The target was an 8.9 kDa family member from Strongyloidea.

Target sequence: MQRVVVLFALVALICAQNNRLPCGFTCTRTAEFRVSIDGRMTTATCTANNANPAERCPGCCQARALAAGLTANRAGGFPSNNGVDCVCCINNPC

Starting minibinder sequence: GNSSDDEIVEVTMKLPSGSTVTVSGKKSAIKKIVKIAKKAKSSDEAYKKLRKYFKKSGLSSDEKADLFHLFSAIVEKLEKKKKQ

Structure prediction before any mutation:
């Protein structure tokens, strides 16, 4: 009984960590998340070196929040001044 | 304008969770995001308008991050007030 409960807790913890986001209000320029594209798990990143970073950064950072089980309104996304990365900010109350 | 509207001010807001948000930012930007939050008919509209403002604003990503934090606190507080 105790071993089975510990195993379920460990599996649930590992699965939650696949797209888990930091608690509190945090921002990063290295946003990544796991998503299924055409049936394959892919690591997605949020970058600004594209044709429309002002549109794509918010959308990508929102997708990152959704992949973590949060609502899209929890995420902000902005092109970084470095011209390469999006800045993704998340408000995750845990 | 660049004088009083560009003044950096500090704002503190309490989140519904009990946590506190303190941010510094341009007075004009803070006024704008407060107006967006108060005029919006829903949280979804509020965030859509904020993102539109940010695209046009010329603010740095650091400034936008701080304003987004404050904006989230304002929207959450307004949502809680409506449920009362």
């Amino acid at each position: 009984m105790q071993r089975v409960v510990v195993l379920f807790a460990l599996v649930a913890l590992i699965c939650a960590q696949n797209n888990r986001l930091p608690c509190g209000f945090t921002c990063t320029r290295t946003a990544e998340f796991r998503v299924s594209i055409d049936g394959r798990m892919t690591t997605a990143t949020c970058t600004a070196n594209n044709a429309n970073p002002a549109e794509r950064c918010p959308g990508c950072c929102q997708a990152r929040a959704l992949a973590a089980g949060l609502t899209a309104n929890r995420a902000g996304g902005f092109p970084s001044n470095n011209g390469v990365d999006c800045v993704c900010c998340i408000n995750n109350p845990c | 304008g660049n004088s009083s509207d560009d003044e950096i001010v500090e704002v503190t807001m309490k989140l519904p969770s009990g946590s506190t948000v303190t941010v510094s930012g341009k007075k004009s930007a803070i006024k704008k995001i407060v107006k967006i939050a108060k005029k919006a008919k829903s949280s979804d509209e509020a965030y859509k308008k904020l993102r539109k403002y940010f695209k046009k604003s010329g603010l740095s990503s650091d400034e936008k991050a701080d304003l987004f934090h404050l904006f989230s606190a304002i929207v959450e507080k307004l949502e809680k007030k409506k449920k009362q």

All structures and effects on binding were computed rather than measured, so they may be mistaken.

The first trial made the mutation p.Lys64Tyr, and predicted affinity was much lower than for the parent, meaning the best design so far, here the starting one. Lys64, in the binder's third helix, had rested against the target's Phe78, and tyrosine did the same. Two aromatic rings can pair well, but this exchange brought no new partner, and the contacts did not explain the drop. Lysine stayed.

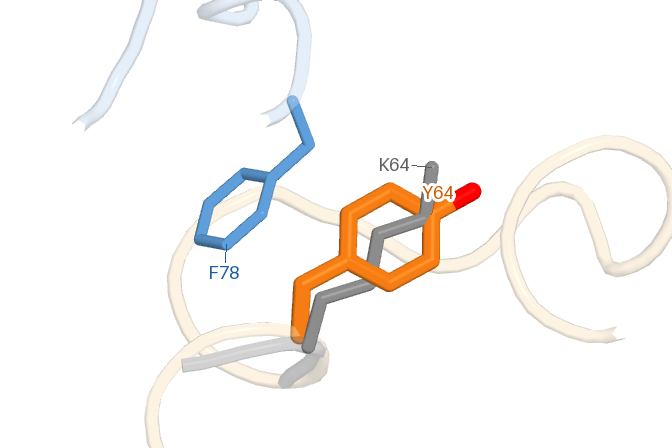
The p.Lys64Tyr site beside target Phe78, with the old side chain in gray, the new one in orange and the target in blue. Throughout, dashed lines are the polar contacts of just the one model drawn; some don't hold up in repeat predictions, and the text doesn't count them.

Next door, p.Ala65Gly also gave far lower predicted affinity. Binder Ala65 had only grazed the target's Phe25, Cys27, Phe78 and Cys89, yet with glycine the binder could not be placed reliably. Glycine removes a methyl group and makes a helix more flexible, so alanine may have both steadied the third helix and filled a shallow hydrophobic space.

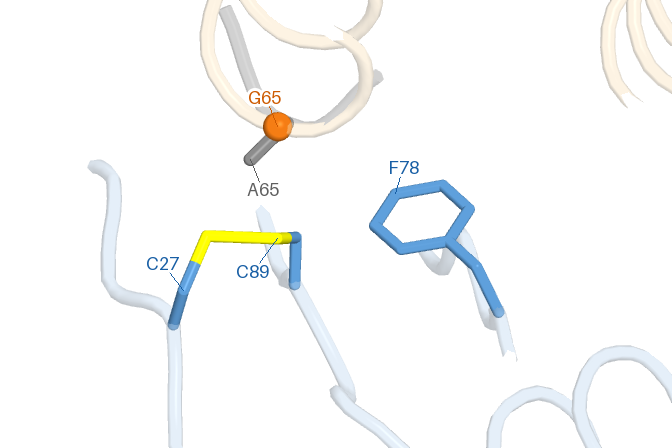
The p.Ala65Gly site with target Cys27, Phe78 and Cys89.

With p.His69Phe in the third trial, predicted affinity fell steeply. His69, a turn further along that helix, had leaned on the target's Phe25, whereas the variant had no trustworthy binding arrangement. Phenylalanine keeps a flat ring but is larger and lacks histidine's polar nitrogens. Being aromatic was apparently not enough at this position.

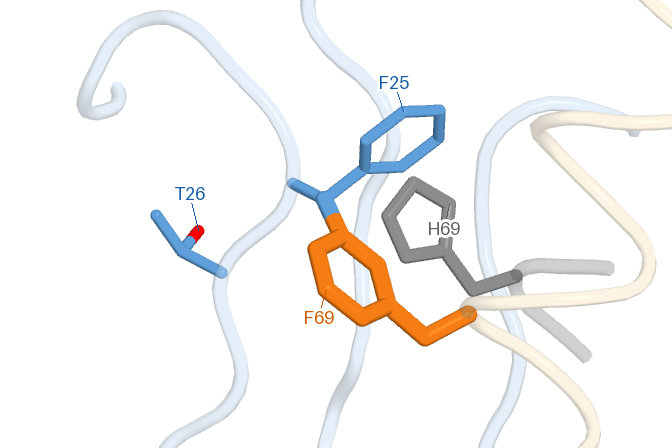
The p.His69Phe mutation near target Phe25 and Thr26.

The fourth trial, p.Tyr47Ile, left predicted affinity much lower. In the binder's second helix, Tyr47 had lain against the target's Asn73, and after the mutation the binder's position was uncertain. Isoleucine is shorter and branches near the backbone, so it probably could not replace the broad face that tyrosine offered the asparagine.

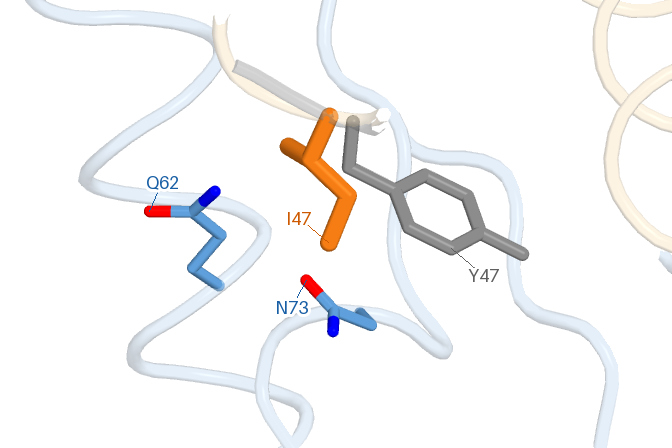
The p.Tyr47Ile variant laid onto the parent's pose, with target Gln62 and Asn73.

Then came p.Lys55Phe, for which predicted affinity was lower. Lys55, in the second helix, had touched the target's Ala54 and Glu55 and formed a salt bridge with the glutamate. Phenylalanine kept only the contact with Ala54. A neutral ring can cover a small hydrophobic side chain, but that seemed a poor exchange for a pair of opposite charges.

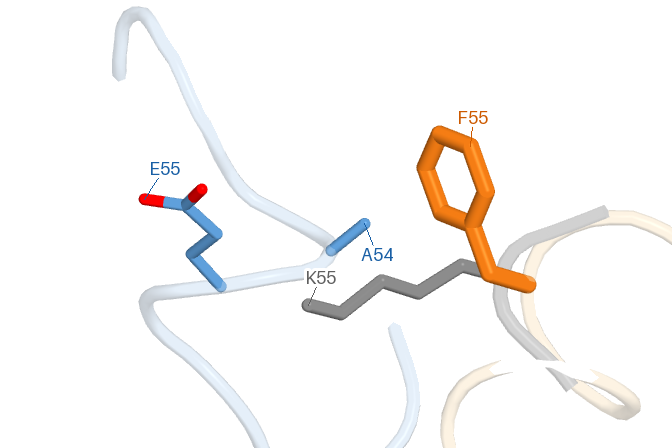
The p.Lys55Phe site with target Ala54 and Glu55.

In the sixth trial, p.Asp44Thr lowered predicted affinity sharply. Asp44, early in the second helix, had made a hydrogen bond to the target's Asn73, which threonine merely brushed. Elsewhere, binder Phe68 gained contact with target Cys89, while binder Lys55 lost its packing against target Glu55. Threonine can form hydrogen bonds too, but its hydroxyl sits closer to the backbone and may have fallen short. The starting design remained the parent.

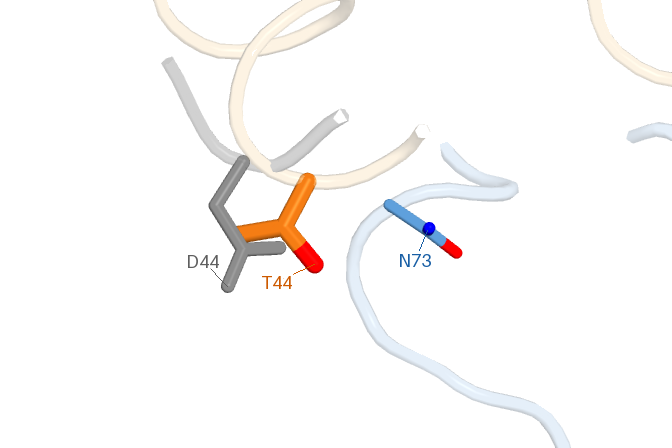
The p.Asp44Thr mutation beside target Asn73.

The seventh trial introduced p.Ser43Glu, and predicted affinity was higher. Ser43, also in the second helix, had scarcely reached the target's Asn73, but glutamate formed a hydrogen bond with it. Binder Arg51 also gained a hydrogen bond to the backbone of target Ala72. The longer side chain plausibly carried an acceptor across a gap that serine could not span. This design became the parent, and Glu43 was carried forward.

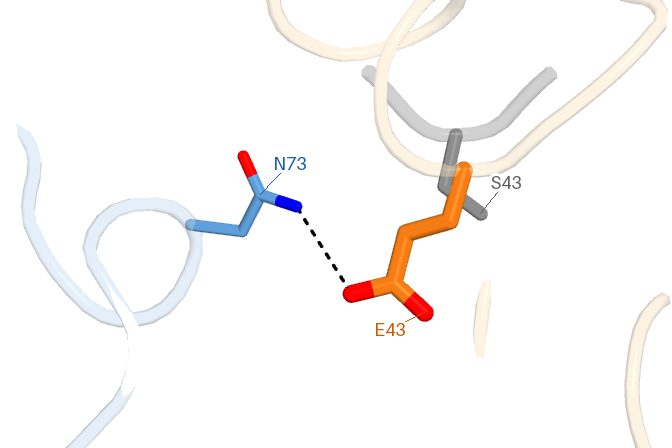
The p.Ser43Glu mutation beside target Asn73.

On that new parent, p.Ser72Met produced much lower predicted affinity. Ser72, in the binder's third helix, had sat against the target's Asn91, and with methionine no dependable complex emerged. A long, nonpolar side chain may have crowded a spot where serine let the two proteins approach closely. The mutation was dropped.

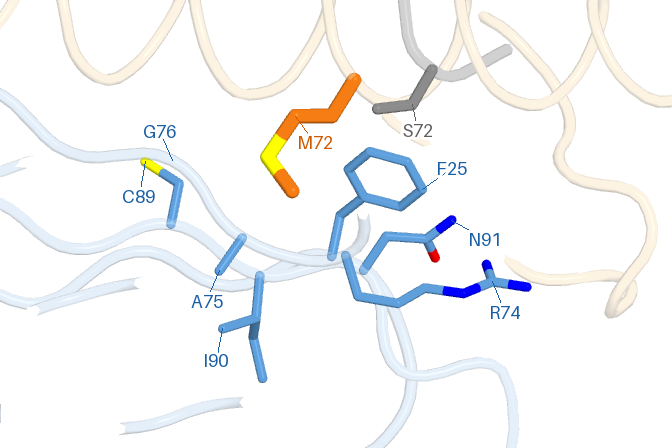
The p.Ser72Met site among target residues including Phe25, Arg74, Cys89 and Asn91.

The ninth trial tested p.Lys55Asp, and predicted affinity came out far lower. Lysine's packing and salt bridge with target Glu55 disappeared, and aspartate found no lasting partner. Binder Glu43 also lost its hydrogen bond to target Asn73. Binder Ser61 traded contact with target Val87 for a hydrogen bond to the backbone of target Pro79, and binder Ala65 settled against target Phe78. Repulsion between the two acids may have shifted the binder, which would fit the milder penalty for neutral phenylalanine here.

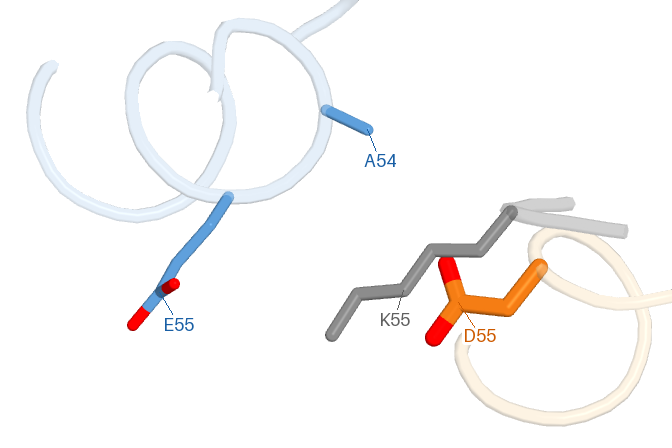
The p.Lys55Asp site with target Ala54 and Glu55.

With p.Phe54Leu in the tenth trial, predicted affinity rose above the parent's. This residue of the second helix pressed against the target's Phe78 both before and after, and binder Arg51 gained packing against target Gln62. Leucine preserved the hydrophobic contact with less bulk, perhaps letting the helix seat more comfortably. Leu54 joined Glu43 in the new parent.

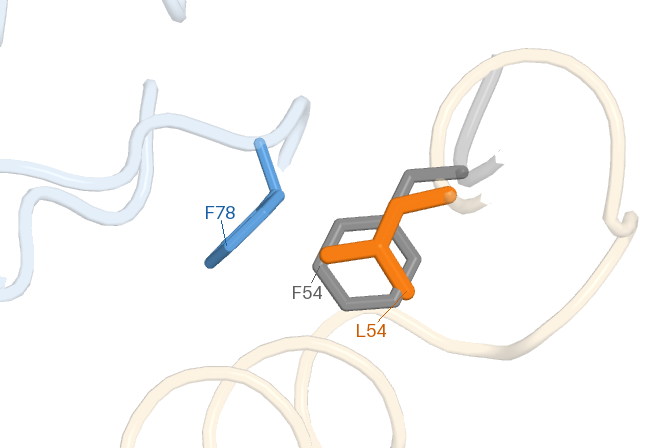
The p.Phe54Leu mutation beside target Phe78.

The eleventh trial, p.Ser72Phe, made predicted affinity much lower. Where binder Ser72 had met the target's Asn91, phenylalanine left the docking unresolved. A rigid ring had now fared like flexible methionine, suggesting that this position had little room, although the loss of serine's hydroxyl could also have mattered in both cases.

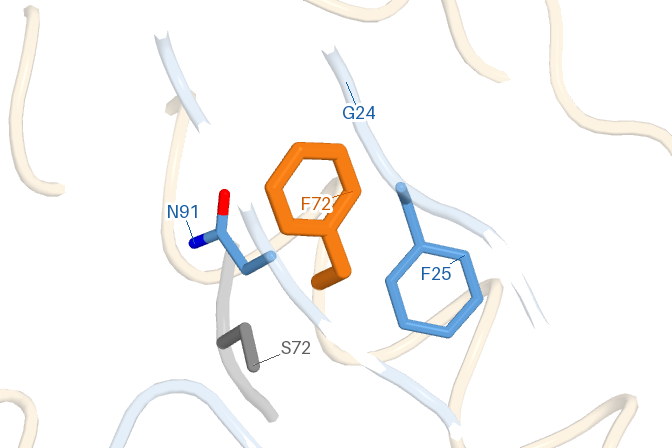
The p.Ser72Phe site with target Gly24, Phe25 and Asn91.

After p.Phe68Lys in the twelfth trial, predicted affinity was far lower. From the third helix, Phe68 had covered a patch formed by the target's Phe25, Arg74, Ala75, Gly76 and Phe78. The lysine variant could not be positioned with any certainty. It probably suffered both from losing a broad ring on a largely nonpolar surface and from bringing a positive charge near target Arg74.

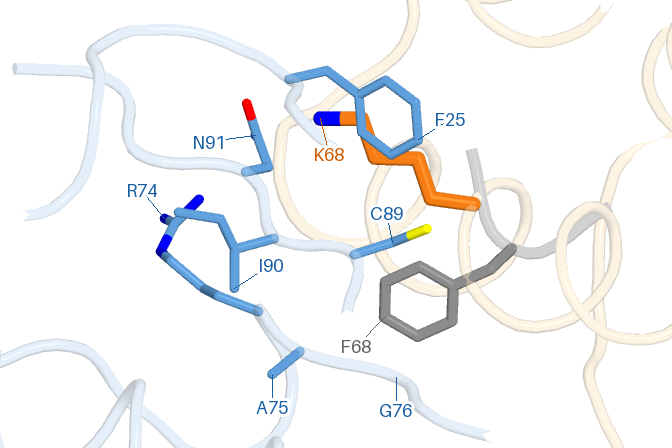
The p.Phe68Lys site among target residues including Phe25, Arg74, Ala75 and Gly76.

The thirteenth trial repeated p.Tyr47Ile on the current parent, and predicted affinity was again much lower. Binder Tyr47 had still rested on target Asn73, and isoleucine again gave no reliable complex. Having Glu43 and Leu54 in place evidently did not make the tyrosine dispensable.

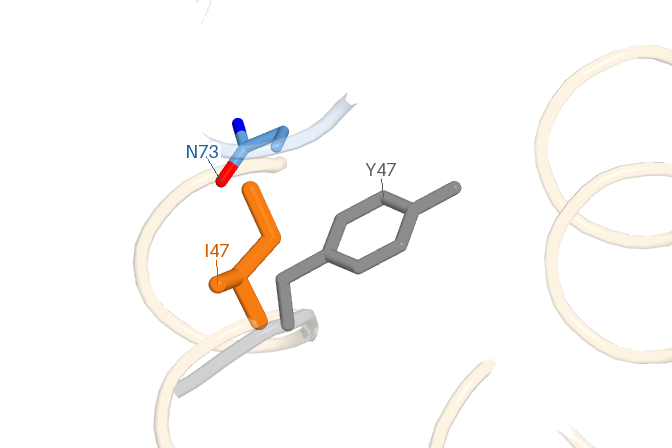
The p.Tyr47Ile variant laid onto the parent's pose, with target Asn73.

For p.Asp44Glu, the fourteenth trial, predicted affinity was lower. Glutamate kept the hydrogen bond that binder Asp44 had made to target Asn73, but the neighbouring binder Glu43 lost its own. The charge was unchanged, so the extra methylene may have disturbed the geometry that let both acids share one partner. The penalty was smaller than with threonine, which had lost the bond from position 44, but aspartate stayed.

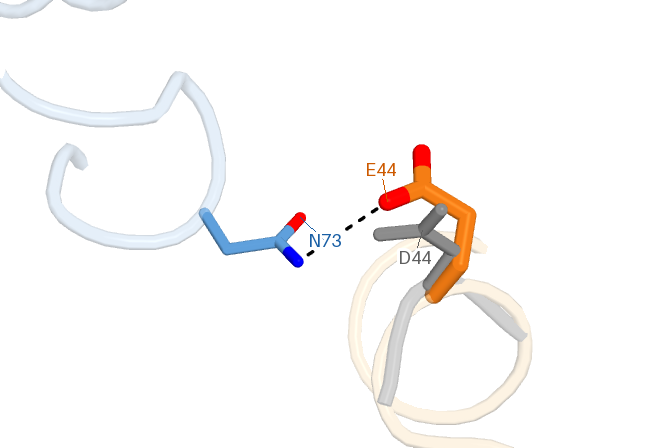
The p.Asp44Glu mutation beside target Asn73.

In the fifteenth trial, p.His69Arg sent predicted affinity far below the parent's. Binder His69 had lain against target Phe25, while the arginine variant had no well-defined placement. Arginine can stack on aromatic rings, but its length and positive charge may have been unsuitable where compact histidine had fitted.

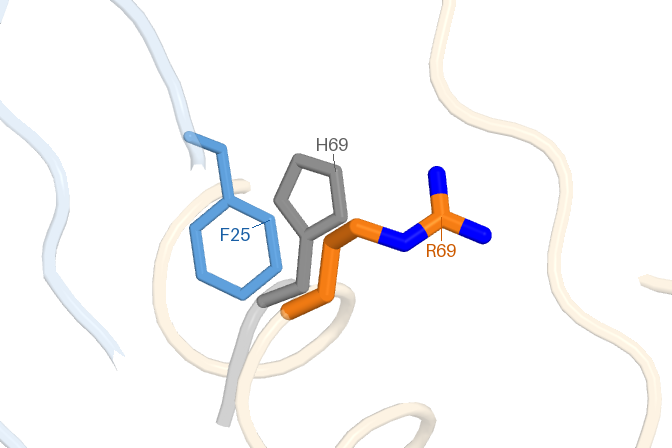
The p.His69Arg mutation beside target Phe25.

The sixteenth trial reversed a charge with p.Glu43Lys, and predicted affinity was much lower. Binder Glu43 had hydrogen-bonded to target Asn73, and with lysine the arrangement of the complex became doubtful. Lysine's charged amine cannot accept a hydrogen bond, and it may also have been repelled by the target's nearby Arg74. That would fit with neutral serine having allowed a defined interface even without the bond.

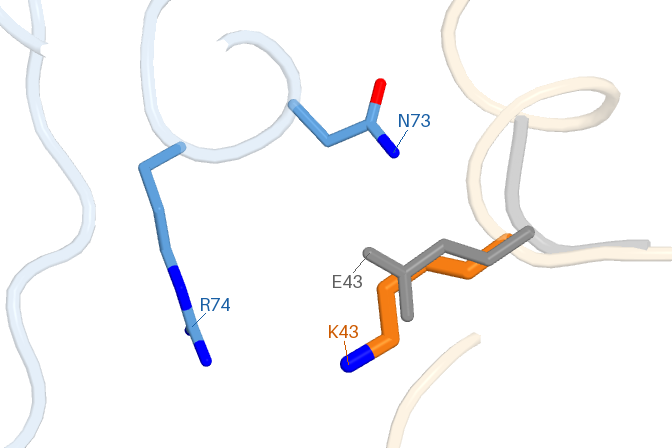
The p.Glu43Lys variant laid onto the parent's pose, with target Asn73 and Arg74.

With p.His69Ser in the seventeenth trial, predicted affinity dropped a long way. The mutation removed the binder ring that had met target Phe25, and no convincing binding mode remained. Serine was probably too small to supply that contact. Since phenylalanine and arginine had also fared badly, histidine's particular mix of size, shape and polarity seemed to matter.

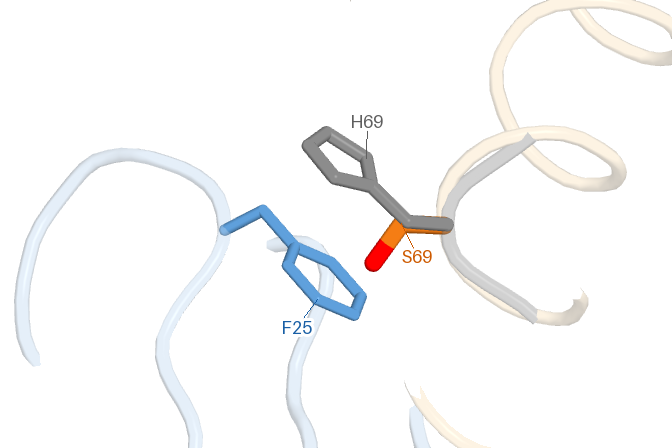
The p.His69Ser variant laid onto the parent's pose, with target Phe25.

The best design overall was therefore p.Ser43Glu/p.Phe54Leu, which had higher predicted affinity than the starting design and a confidently modelled interface.

Final sequence: GNSSDDEIVEVTMKLPSGSTVTVSGKKSAIKKIVKIAKKAKSEDEAYKKLRKYLKKSGLSSDEKADLFHLFSAIVEKLEKKKKQ

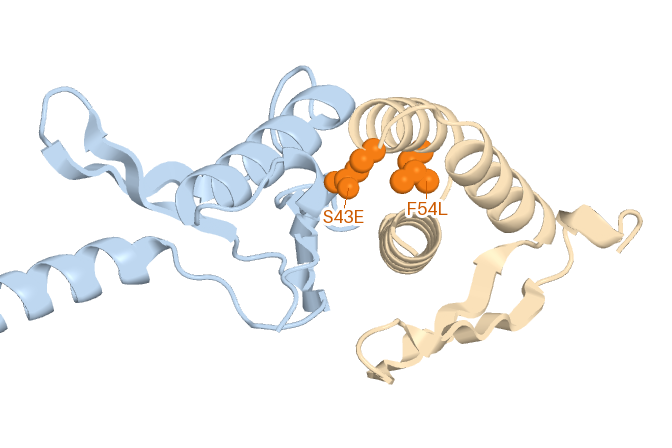
The whole final complex, with the target in pale blue, the binder in pale orange and the changed side chains, Glu43 and Leu54, as orange spheres.

From the binder's second helix, the predictions favored well-matched polar partners. The target's Asn73 was best served by a longer acid at binder position 43, a shorter acid at 44 and the ring of Tyr47. Binder Lys55 supplied a positive charge opposite target Glu55. Binder Arg51 reached target Gln62 and the backbone of Ala72 and Ala75, although no trial tested its replacement.

Around the target's Phe25 and Phe78, the predictions favored closely fitted packing from the binder: a broad hydrophobic ring at 68, histidine at 69, leucine over phenylalanine at 54, and lysine over tyrosine at 64. Small binder residues also had a place, with alanine at 65 and serine at 72, while the untested Ser61 met target Val87. The changes to avoid, by these predictions, were reversing the charge at 43 or 55, removing it at 55, altering the reach of Asp44, replacing the rings at 47, 68 or 69, putting glycine at 65 and adding bulk at 72.